# Mutating a minibinder against the MreC beta-barrel domain

A tyrosine in one of the target's loops lies among several side chains of a 69-residue minibinder. The target is the rod shape-determining protein MreC beta-barrel core domain-containing protein from Candidatus Adlerbacteria. All structures and binding changes described here are computed predictions, not laboratory observations.

Target sequence: MLAAVLMRPPAIPYDTLLIDAGVKDGIAEGDLVYAGGSLLIGKISAAGGRDARVMLFSAPEGSLELTLIPSASPASGIPVSVTGEGGGSFTAEVPAGSMAAAGDYLKLPGIDDSVVARVARVERHEDGTARLHAHLPINPFELRYVEVWK

Starting binder sequence: MIRPFSKEELKELAKYGYNLEPLWFYDEDGKDLIKFYFDPETNEYFYARFGEEKKISKEEFEKLKEKLQ

Modelled complex:
């Protein structure tokens, strides 16, 4: 369902949005929130009667399990555990020999077109492992509407 | 206008477990959140905003750090 963004940072905590749909509109905590058709930005973290709070996945919380899609070999997705660093940023560790590169997408497993983040930098260590630095590919604070999925 | 986070904004970040090592700025015109940080593993300086990350010079980072004082 489509919902309008009522409040955004800095008027509310960073990595959150307030939207004009709540439990009376069928919104529930944990419902996934999308922007731009296929960009998965976060989930409903608290639902009021006619409004709800969205927490972006970039918020500094526990890990999110995603799949790294290497542009050089898209069929060879790599499972990664990403950590939100706040402000639209994520980090992840990948094993030695991973084909990760800047520009690669991080997607929610098993869901077509559910992009969460795009890799901006690969910090490769001497042992061949690497840290990915990734970000939301759009600015969610400019959004007028979001889409809540059941 | 790009401004540094206020003391109150930094207290709010700390309350929610954010890392305060980056220099936190807000672009009021673009409604964009900007971080400037040092990576001790590569000895390089960066900024990050929605959709991008870019290397910056140490001199640029130090100028931004002075604005927070």
């Amino acid at each position: 369902m489509l919902a309008a963004v009522l409040m955004r940072p800095p008027a509310i905590p960073y990595d959150t949005l307030l939207i004009d749909a709540g439990v009376k509109d069928g919104i529930a905590e944990g419902d996934l929130v999308y922007a731009g058709g296929s960009l998965l930005i976060g989930k409903i973290s608290a639902a009021g009667g006619r409004d709800a709070r969205v927490m972006l996945f970039s918020a500094p919380e526990g890990s999110l399990e995603l799949t790294l899609i290497p542009s050089a070999s898209p069929a060879s997705g790599i499972p990664v555990s990403v950590t939100g660093e706040g402000g639209g940023s994520f980090t992840a560790e990948v094993p030695a020999g991973s084909m990760a590169a800047a520009g690669d997408y991080l997607k929610l497993p098993g869901i077509d077109d559910s992009v969460v983040a795009r890799v901006a930098r690969v910090e490769r260590h001497e042992d061949g492992t690497a840290r990915l630095h990734a970000h939301l590919p759009i600015n969610p604070f400019e959004l007028r509407y979001v889409e809540v999925w059941k | 206008m790009i401004r540094p986070f206020s003391k109150e904004e930094l207290k709010e970040l700390a309350k929610y477990g954010y890392n305060l090592e980056p220099l936190w700025f807000y672009d009021e015109d673009g409604k964009d959140l900007i971080k400037f940080y040092f990576d001790p593993e590569t000895n390089e300086y960066f900024y990050a905003r929605f959709g991008e990350e870019k290397k910056i010079s140490k001199e640029e980072f130090e100028k931004l750090k002075e604005k927070l004082q």

That tyrosine is target Y14, and the site also takes in a glycine-rich turn and charged strands around target R121. Each mutant is compared with the parent sequence, the best design up to that point.

## K to Y at position 31, K to I at position 35

Both lysines sit on the binder's third strand. K31 hydrogen bonds through its backbone to target N139, while K35 bonds to target S89 and the G86 backbone.

Predicted affinity falls sharply, and the mutant has no reliable placement on the target. Isoleucine cannot form side-chain hydrogen bonds, which may account for part of the loss.

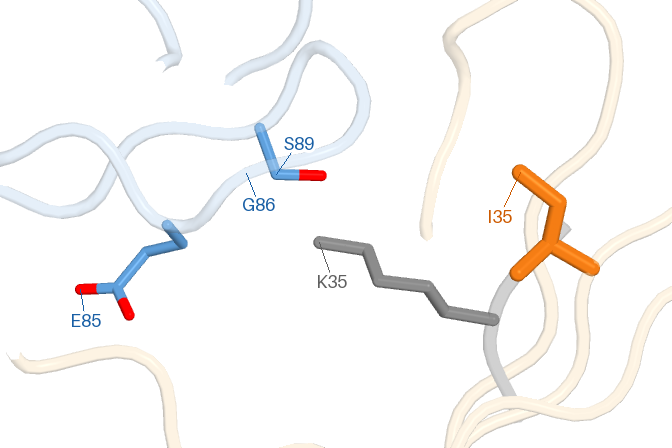
K to I at position 35, overlaid on the parent's pose near target E85, G86 and S89, with the old side chain gray, the new one orange and target residues blue. In every panel, a dashed line is a polar contact in that particular model; only those that persist from model to model count as bonds in the text.

## K to I at position 31, E to D at position 53

Binder K31 has its backbone bond to target N139. E53, on the binder's fifth strand, forms a salt bridge with target R121 and both bonds to and rests against H135.

The pair is expected to hurt, and the binding geometry is uncertain. Aspartate keeps the charge but is one carbon shorter, so it may not reach both partners.

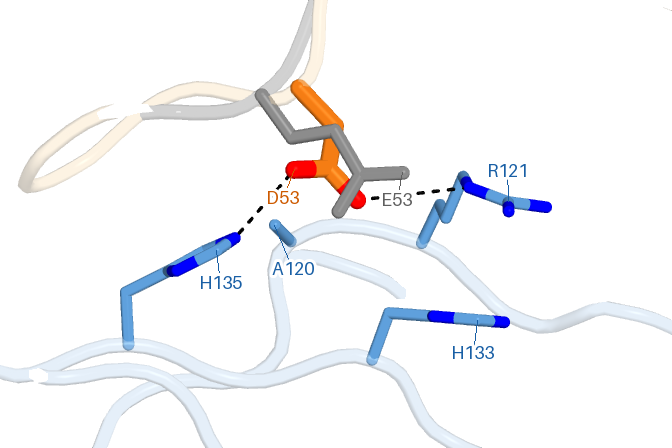
E to D at position 53, with target A120, R121, H133 and H135.

## R to L at position 3, F to L at position 5, Y to F at position 18

Binder R3 grazes target P10, and F5 leans on target Y14. The binder's loop residue Y18 hydrogen bonds to target D15 and the Y14 backbone, and also contacts P60 and G86.

This mutant is a poorer predicted binder, with no dependable pose. Phenylalanine lacks tyrosine's hydrogen-bonding hydroxyl, a plausible cost that cannot be separated from the two leucine mutations.

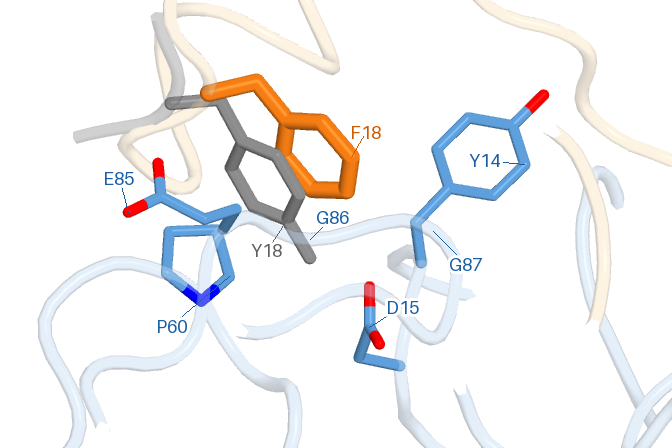
Y to F at position 18, with target Y14, D15, P60 and G86.

## K to P at position 31, K to H at position 35, D to E at position 39

Along the binder's third strand, K31 bonds to target N139 and K35 to target G86 and S89. Binder D39 pairs with target R121, close to the like-charged E123.

Predicted affinity drops steeply, and the complex cannot be modelled with confidence. Proline restricts the backbone and removes its amide hydrogen, so a disturbed strand is one possible cause.

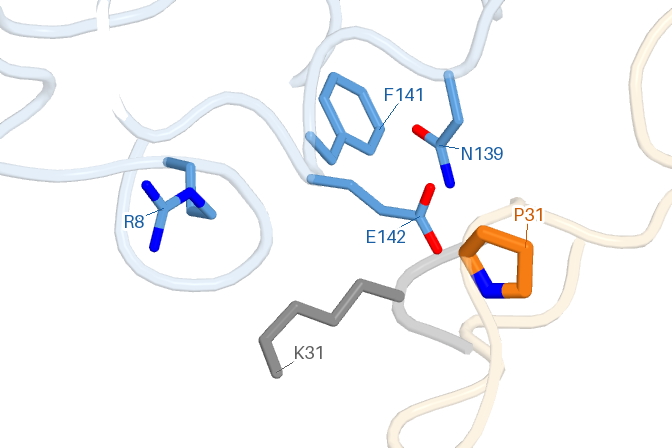
K to P at position 31, overlaid on the parent's pose near target R8, N139, F141 and E142.

## Y to N at position 16, D to Q at position 32

Y16, in the binder's first helix, rests against target P13. D32, on the binder's third strand, only brushes target N139.

Predicted affinity rises, and both mutations enter the parent sequence. Binder N16 now skims target P60, Q32 lightly meets target N139 and F141, and binder L13 loses its packing against target Y14. These contacts do not explain the gain.

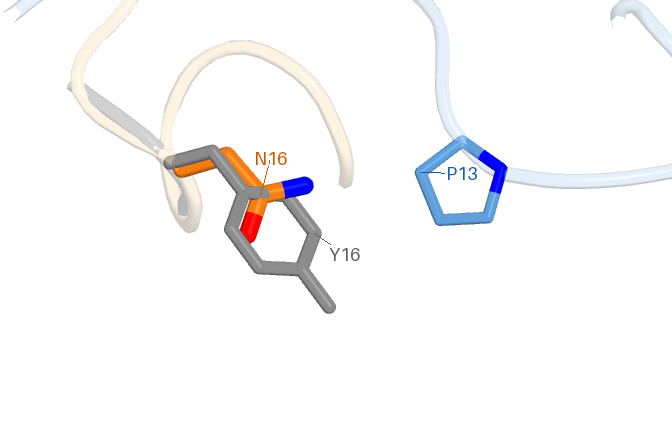
Y to N at position 16, with target P13.

## R to L at position 3, E to P at position 9

R3, on the binder's first strand, has marginal contact with target P10 and Y14. E9, in its first helix, hydrogen bonds to target Y14.

The mutations are expected to hurt badly, and no trustworthy pose emerges. Proline offers no side-chain hydrogen bond and may also distort the helix facing target Y14.

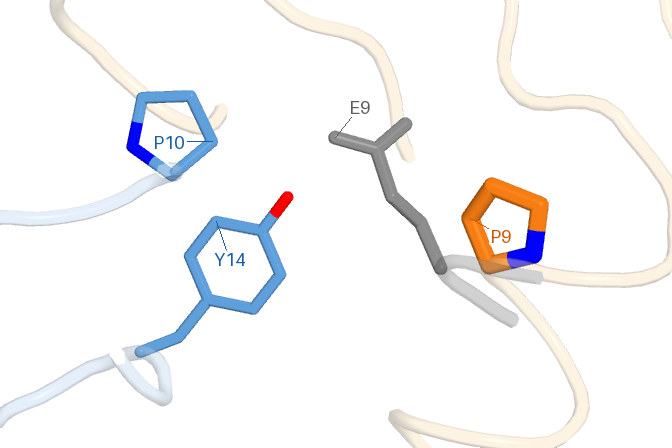
E to P at position 9, with target P10 and Y14.

## Y to F at position 18, F to L at position 46

Binder Y18 bonds to target D15 and the Y14 backbone. F46, on the binder's fourth strand, lies against target R121.

The result is a much poorer predicted binder whose position is unresolved. It gives up both a hydroxyl and an aromatic face, the kind of surface that suits arginine's flat, charged tip. Either loss could matter.

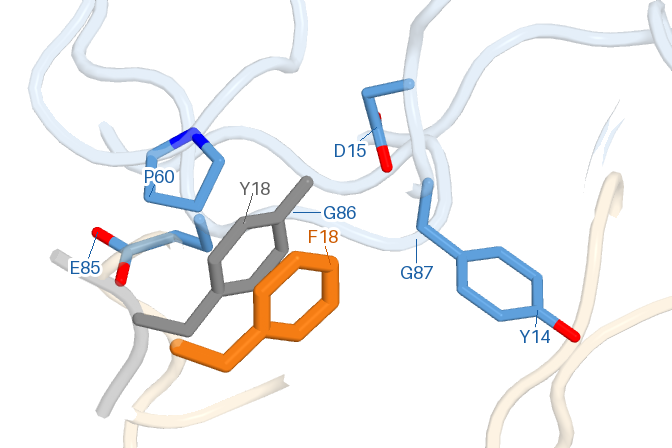
Y to F at position 18, among target Y14, D15, P60 and E85 through G87.

## F to A at position 46, E to N at position 53

These binder residues share target R121: F46 packs against it, and E53 balances its charge while also bonding to target H135.

Predicted affinity falls a long way, leaving no credible pose to inspect. Removing a ring and a negative charge together probably leaves target R121 poorly supported.

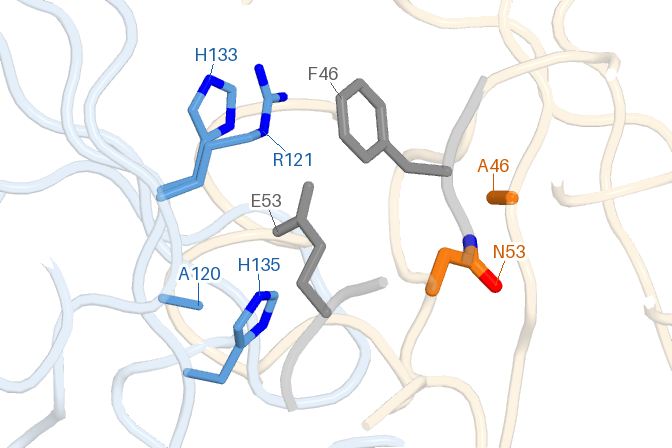
E to N at position 53 and F to A at position 46, overlaid on the parent's pose near target R121 and H135.

## F to V at position 5, Y to F at position 26, G to S at position 30

The binder's loop residue F5 touches target Y14, and Y26, on its second strand, touches target P10 and Y14. G30, in another binder loop, makes a backbone bond to target N139.

Together the mutations are expected to help, and all three are carried forward. F26 adds packing against target P9, S30 keeps the backbone bond and reaches target E142, and V5 makes no lasting contact. Binder E9 and L13 gain packing against target Y14, as does Q32 against target N139, although K31 and K35 lose their bonds to target N139 and G86, respectively. A less polar ring may suit the target's prolines, but no mutation can be credited alone.

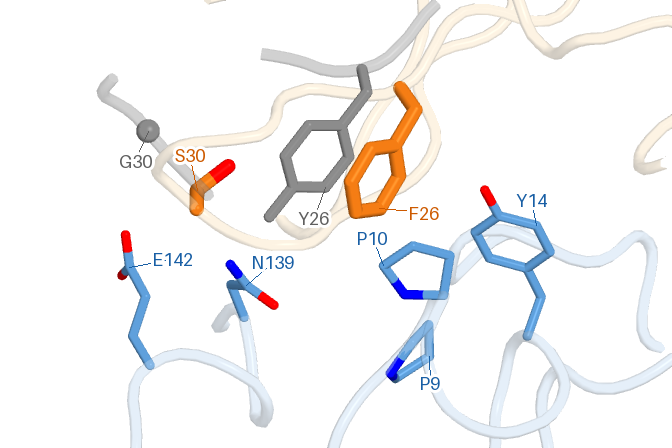
Y to F at position 26 and G to S at position 30, with target P9, P10, Y14, N139 and E142.

## Y to L at position 37, F to T at position 46

Y37, on the binder's third strand, hydrogen bonds to target R121, the residue that binder F46 lies against.

This is a far poorer predicted binder. L37 has no stable contact, T46 scarcely reaches target R121, and binder S30 and E41 lose their packing with target E142 and bond to target H125, respectively. The smaller side chains seem unable to hold the arginine as the rings do.

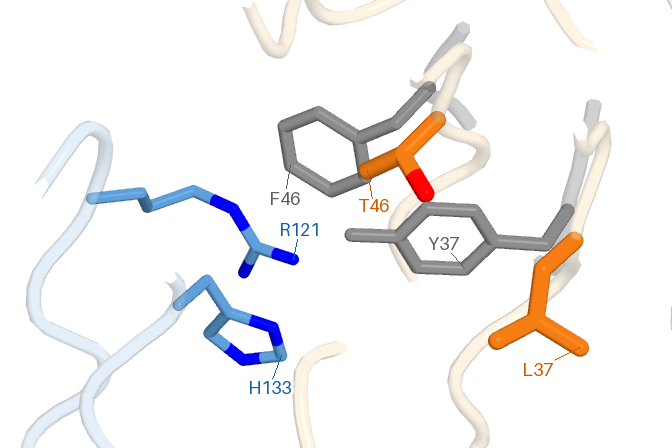
Y to L at position 37 and F to T at position 46, with target R121 and H133.

## L to N at position 13, F to Y at position 46, F to L at position 50

L13, in the binder's first helix, contacts target Y14, and F46 contacts target R121. The binder's loop residue F50 nestles among target L56, G87, G88, L136 and I138 through F141.

Predicted affinity falls heavily. N13 and Y46 keep their packing and add hydrogen bonds to the same partners, but L50 retains only target G88 and N139. Contacts also shift at binder Y18, F26 and S30. An underfilled hydrophobic pocket is a likely contributor, and the new hydrogen bonds do not rescue the mutant.

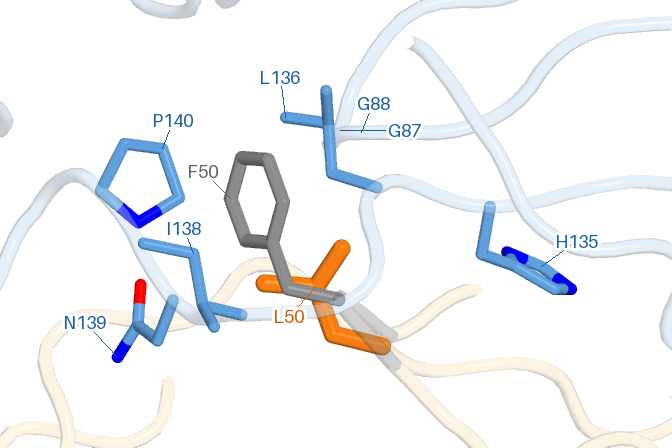
F to L at position 50, with target G87, G88, L136 and I138 through P140.

## E to R at position 9, Y to I at position 37, R to L at position 49

Binder E9 bonds to and packs against target Y14, and Y37 bonds to target R121. R49, on the binder's fourth strand, just grazes target G87 and H135.

The combination is expected to hurt greatly, and its pose is in doubt. Reversing the charge at position 9 or losing the tyrosine at position 37 could be responsible.

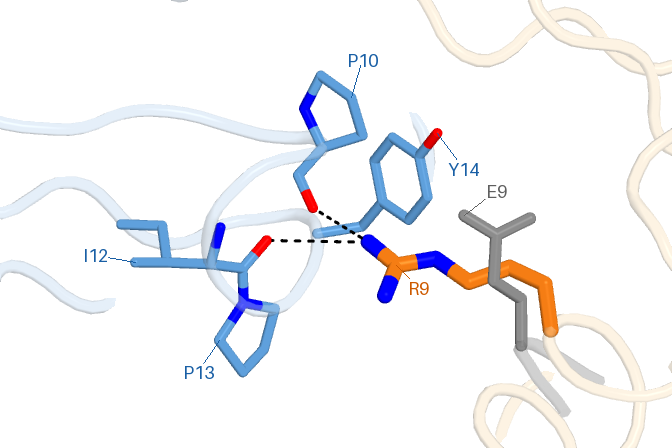
E to R at position 9, with target P10, I12, P13 and Y14.

## L to M at position 13, T to A at position 42

Binder L13 sits against target Y14, while T42, in a binder loop, sits against target E123.

This mutant is a better predicted binder and becomes the parent sequence. M13 maintains the contact with target Y14, and A42 makes a backbone hydrogen bond to target E123, though S30 no longer packs against target E142. A smaller side chain may let the loop approach more closely, or flexible methionine may fit the tyrosine better.

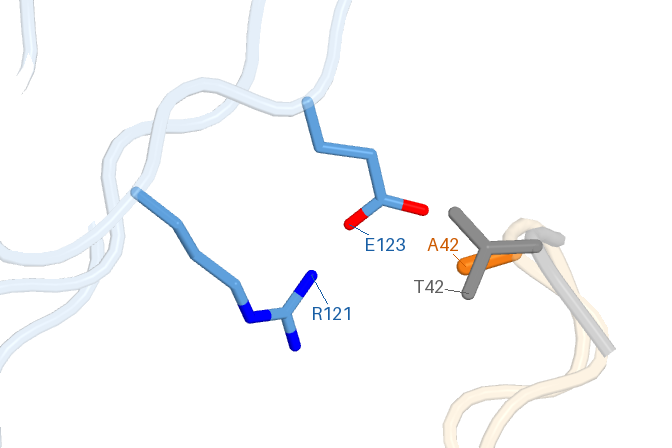
T to A at position 42, with target R121 and E123.

## A to R at position 42, E to P at position 52

Binder A42 supplies that backbone bond to target E123. E52, on the binder's fifth strand, makes only glancing contact with target H135.

Predicted affinity plunges, and no arrangement is convincing. Arginine might crowd the loop or repel target R121, while proline might disrupt the strand beside binder E53.

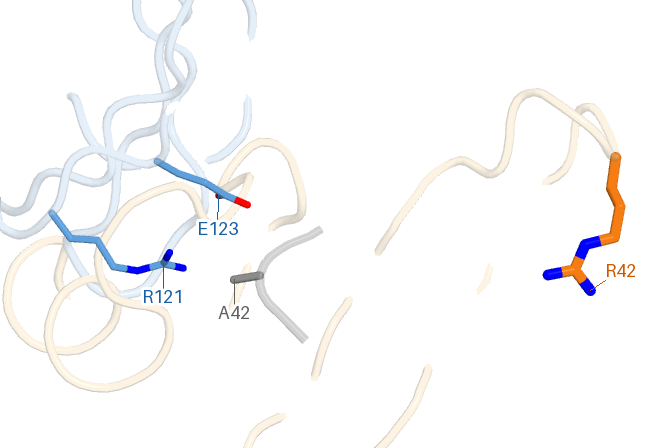
A to R at position 42, overlaid on the parent's pose near target R121 and E123.

## F to Q at position 26, F to L at position 50, G to V at position 51

Binder F26 covers target P9, P10 and Y14, and F50 fills its pocket. The neighboring binder G51 bonds backbone to backbone with target L136.

The mutant is a much poorer predicted binder. Q26 loses both prolines, and L50 loses target L56, G87 and I138. V51 keeps the backbone bond and adds contact with target P137, apparently too little to offset the two missing rings.

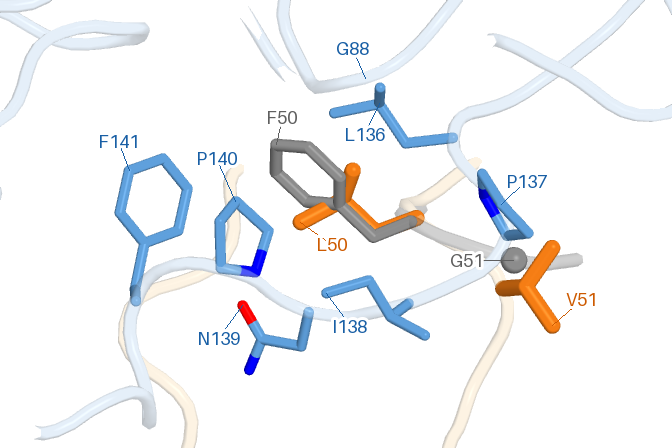
F to L at position 50 and G to V at position 51, with target G88 and L136 through F141.

## D to Y at position 39, F to Y at position 50

Binder D39 forms a salt bridge with target R121 but lies near the negative E123. Binder F50 has largely nonpolar surroundings.

These mutations are expected to hurt severely. Y39 trades the salt bridge for a hydrogen bond and packing with target E123. Y50 bonds to target D15 and S58 but loses I138. Binder E41 also loses its salt bridge with target R131, and A42 its bond to target E123. The lost charge pairs, or the cost of burying a hydroxyl, may outweigh the new bonds.

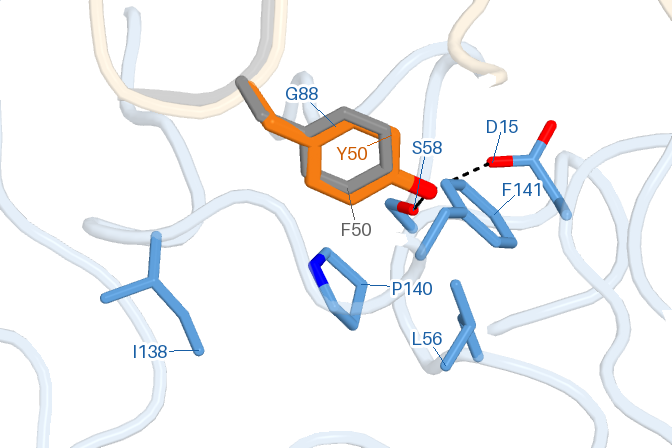
F to Y at position 50, with target D15, L56, S58, I138 and F141.

## R to K at position 3, Y to H at position 37, R to Q at position 49

Binder R3 brushes target P10 and Y14, R49 brushes target G87 and H135, and Y37 hydrogen bonds to target R121.

Predicted affinity falls far below that of the parent sequence. K3 has no persistent contact, while Q49 and H37 only skim target H135 and R121, respectively. Binder Y18 switches its bond from the target backbone at Y14 to that at G87, and binder E9 and F26 lose some packing. Histidine may lack tyrosine's reach, consistent with the mutants carrying leucine or isoleucine here.

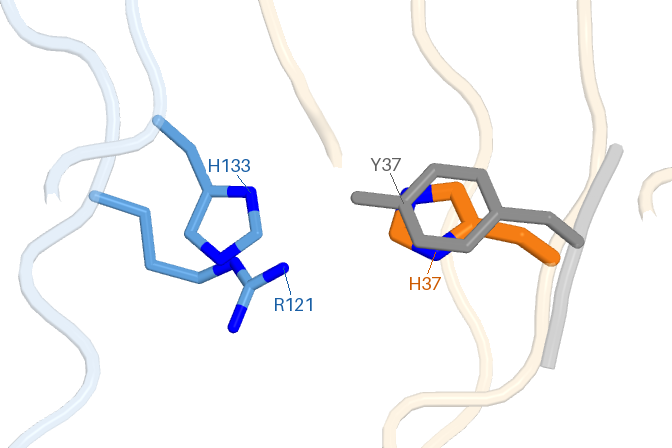
Y to H at position 37, with target R121 and H133.

## What this target wants from a binder

The best design is the parent sequence established by the mutations at positions 13 and 42: MIRPVSKEELKEMAKNGYNLEPLWFFDEDSKQLIKFYFDPEANEYFYARFGEEKKISKEEFEKLKEKLQ

It carries V5, M13, N16, F26, S30, Q32 and A42. It is a far better predicted binder than the starting design, with a confidently modelled interface.

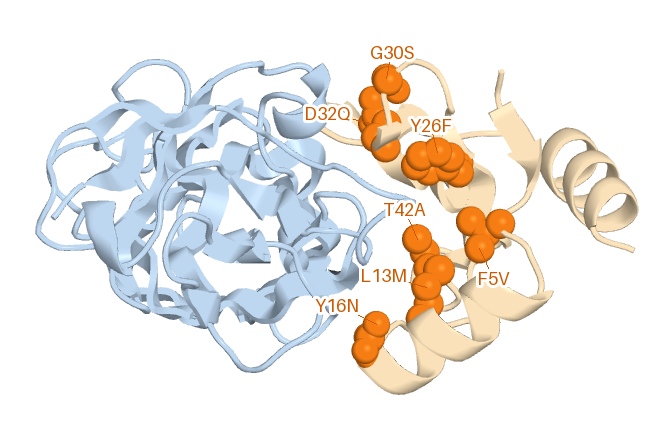
The final complex, with the target pale blue, the binder pale orange and side chains that differ from the start as orange spheres.

Because every mutant combines mutations, preferences at single positions are inferences. The predictions favor phenylalanine at binder position 50 for the pocket by target L56 and I138, and another at position 26 across target P9, P10 and Y14. Around target Y14, they favor hydrophobic packing from binder M13 and L33, with hydrogen bonds from binder E9 and Y18.

At target R121, the predictions favor a long hydrogen-bonding aromatic at binder position 37, a ring at 46, and the acidic D39 and E53. Small residues at binder positions 30, 42 and 51 accompany backbone bonds to target N139, E123 and L136, while binder K35 and E41 supply polar contacts to target S89 and R131.

The predictions disfavor shrinking the retained aromatics, removing the hydroxyl of binder Y18, trading salt bridges for hydrogen bonds, and placing proline in the binder's interface helix or strands.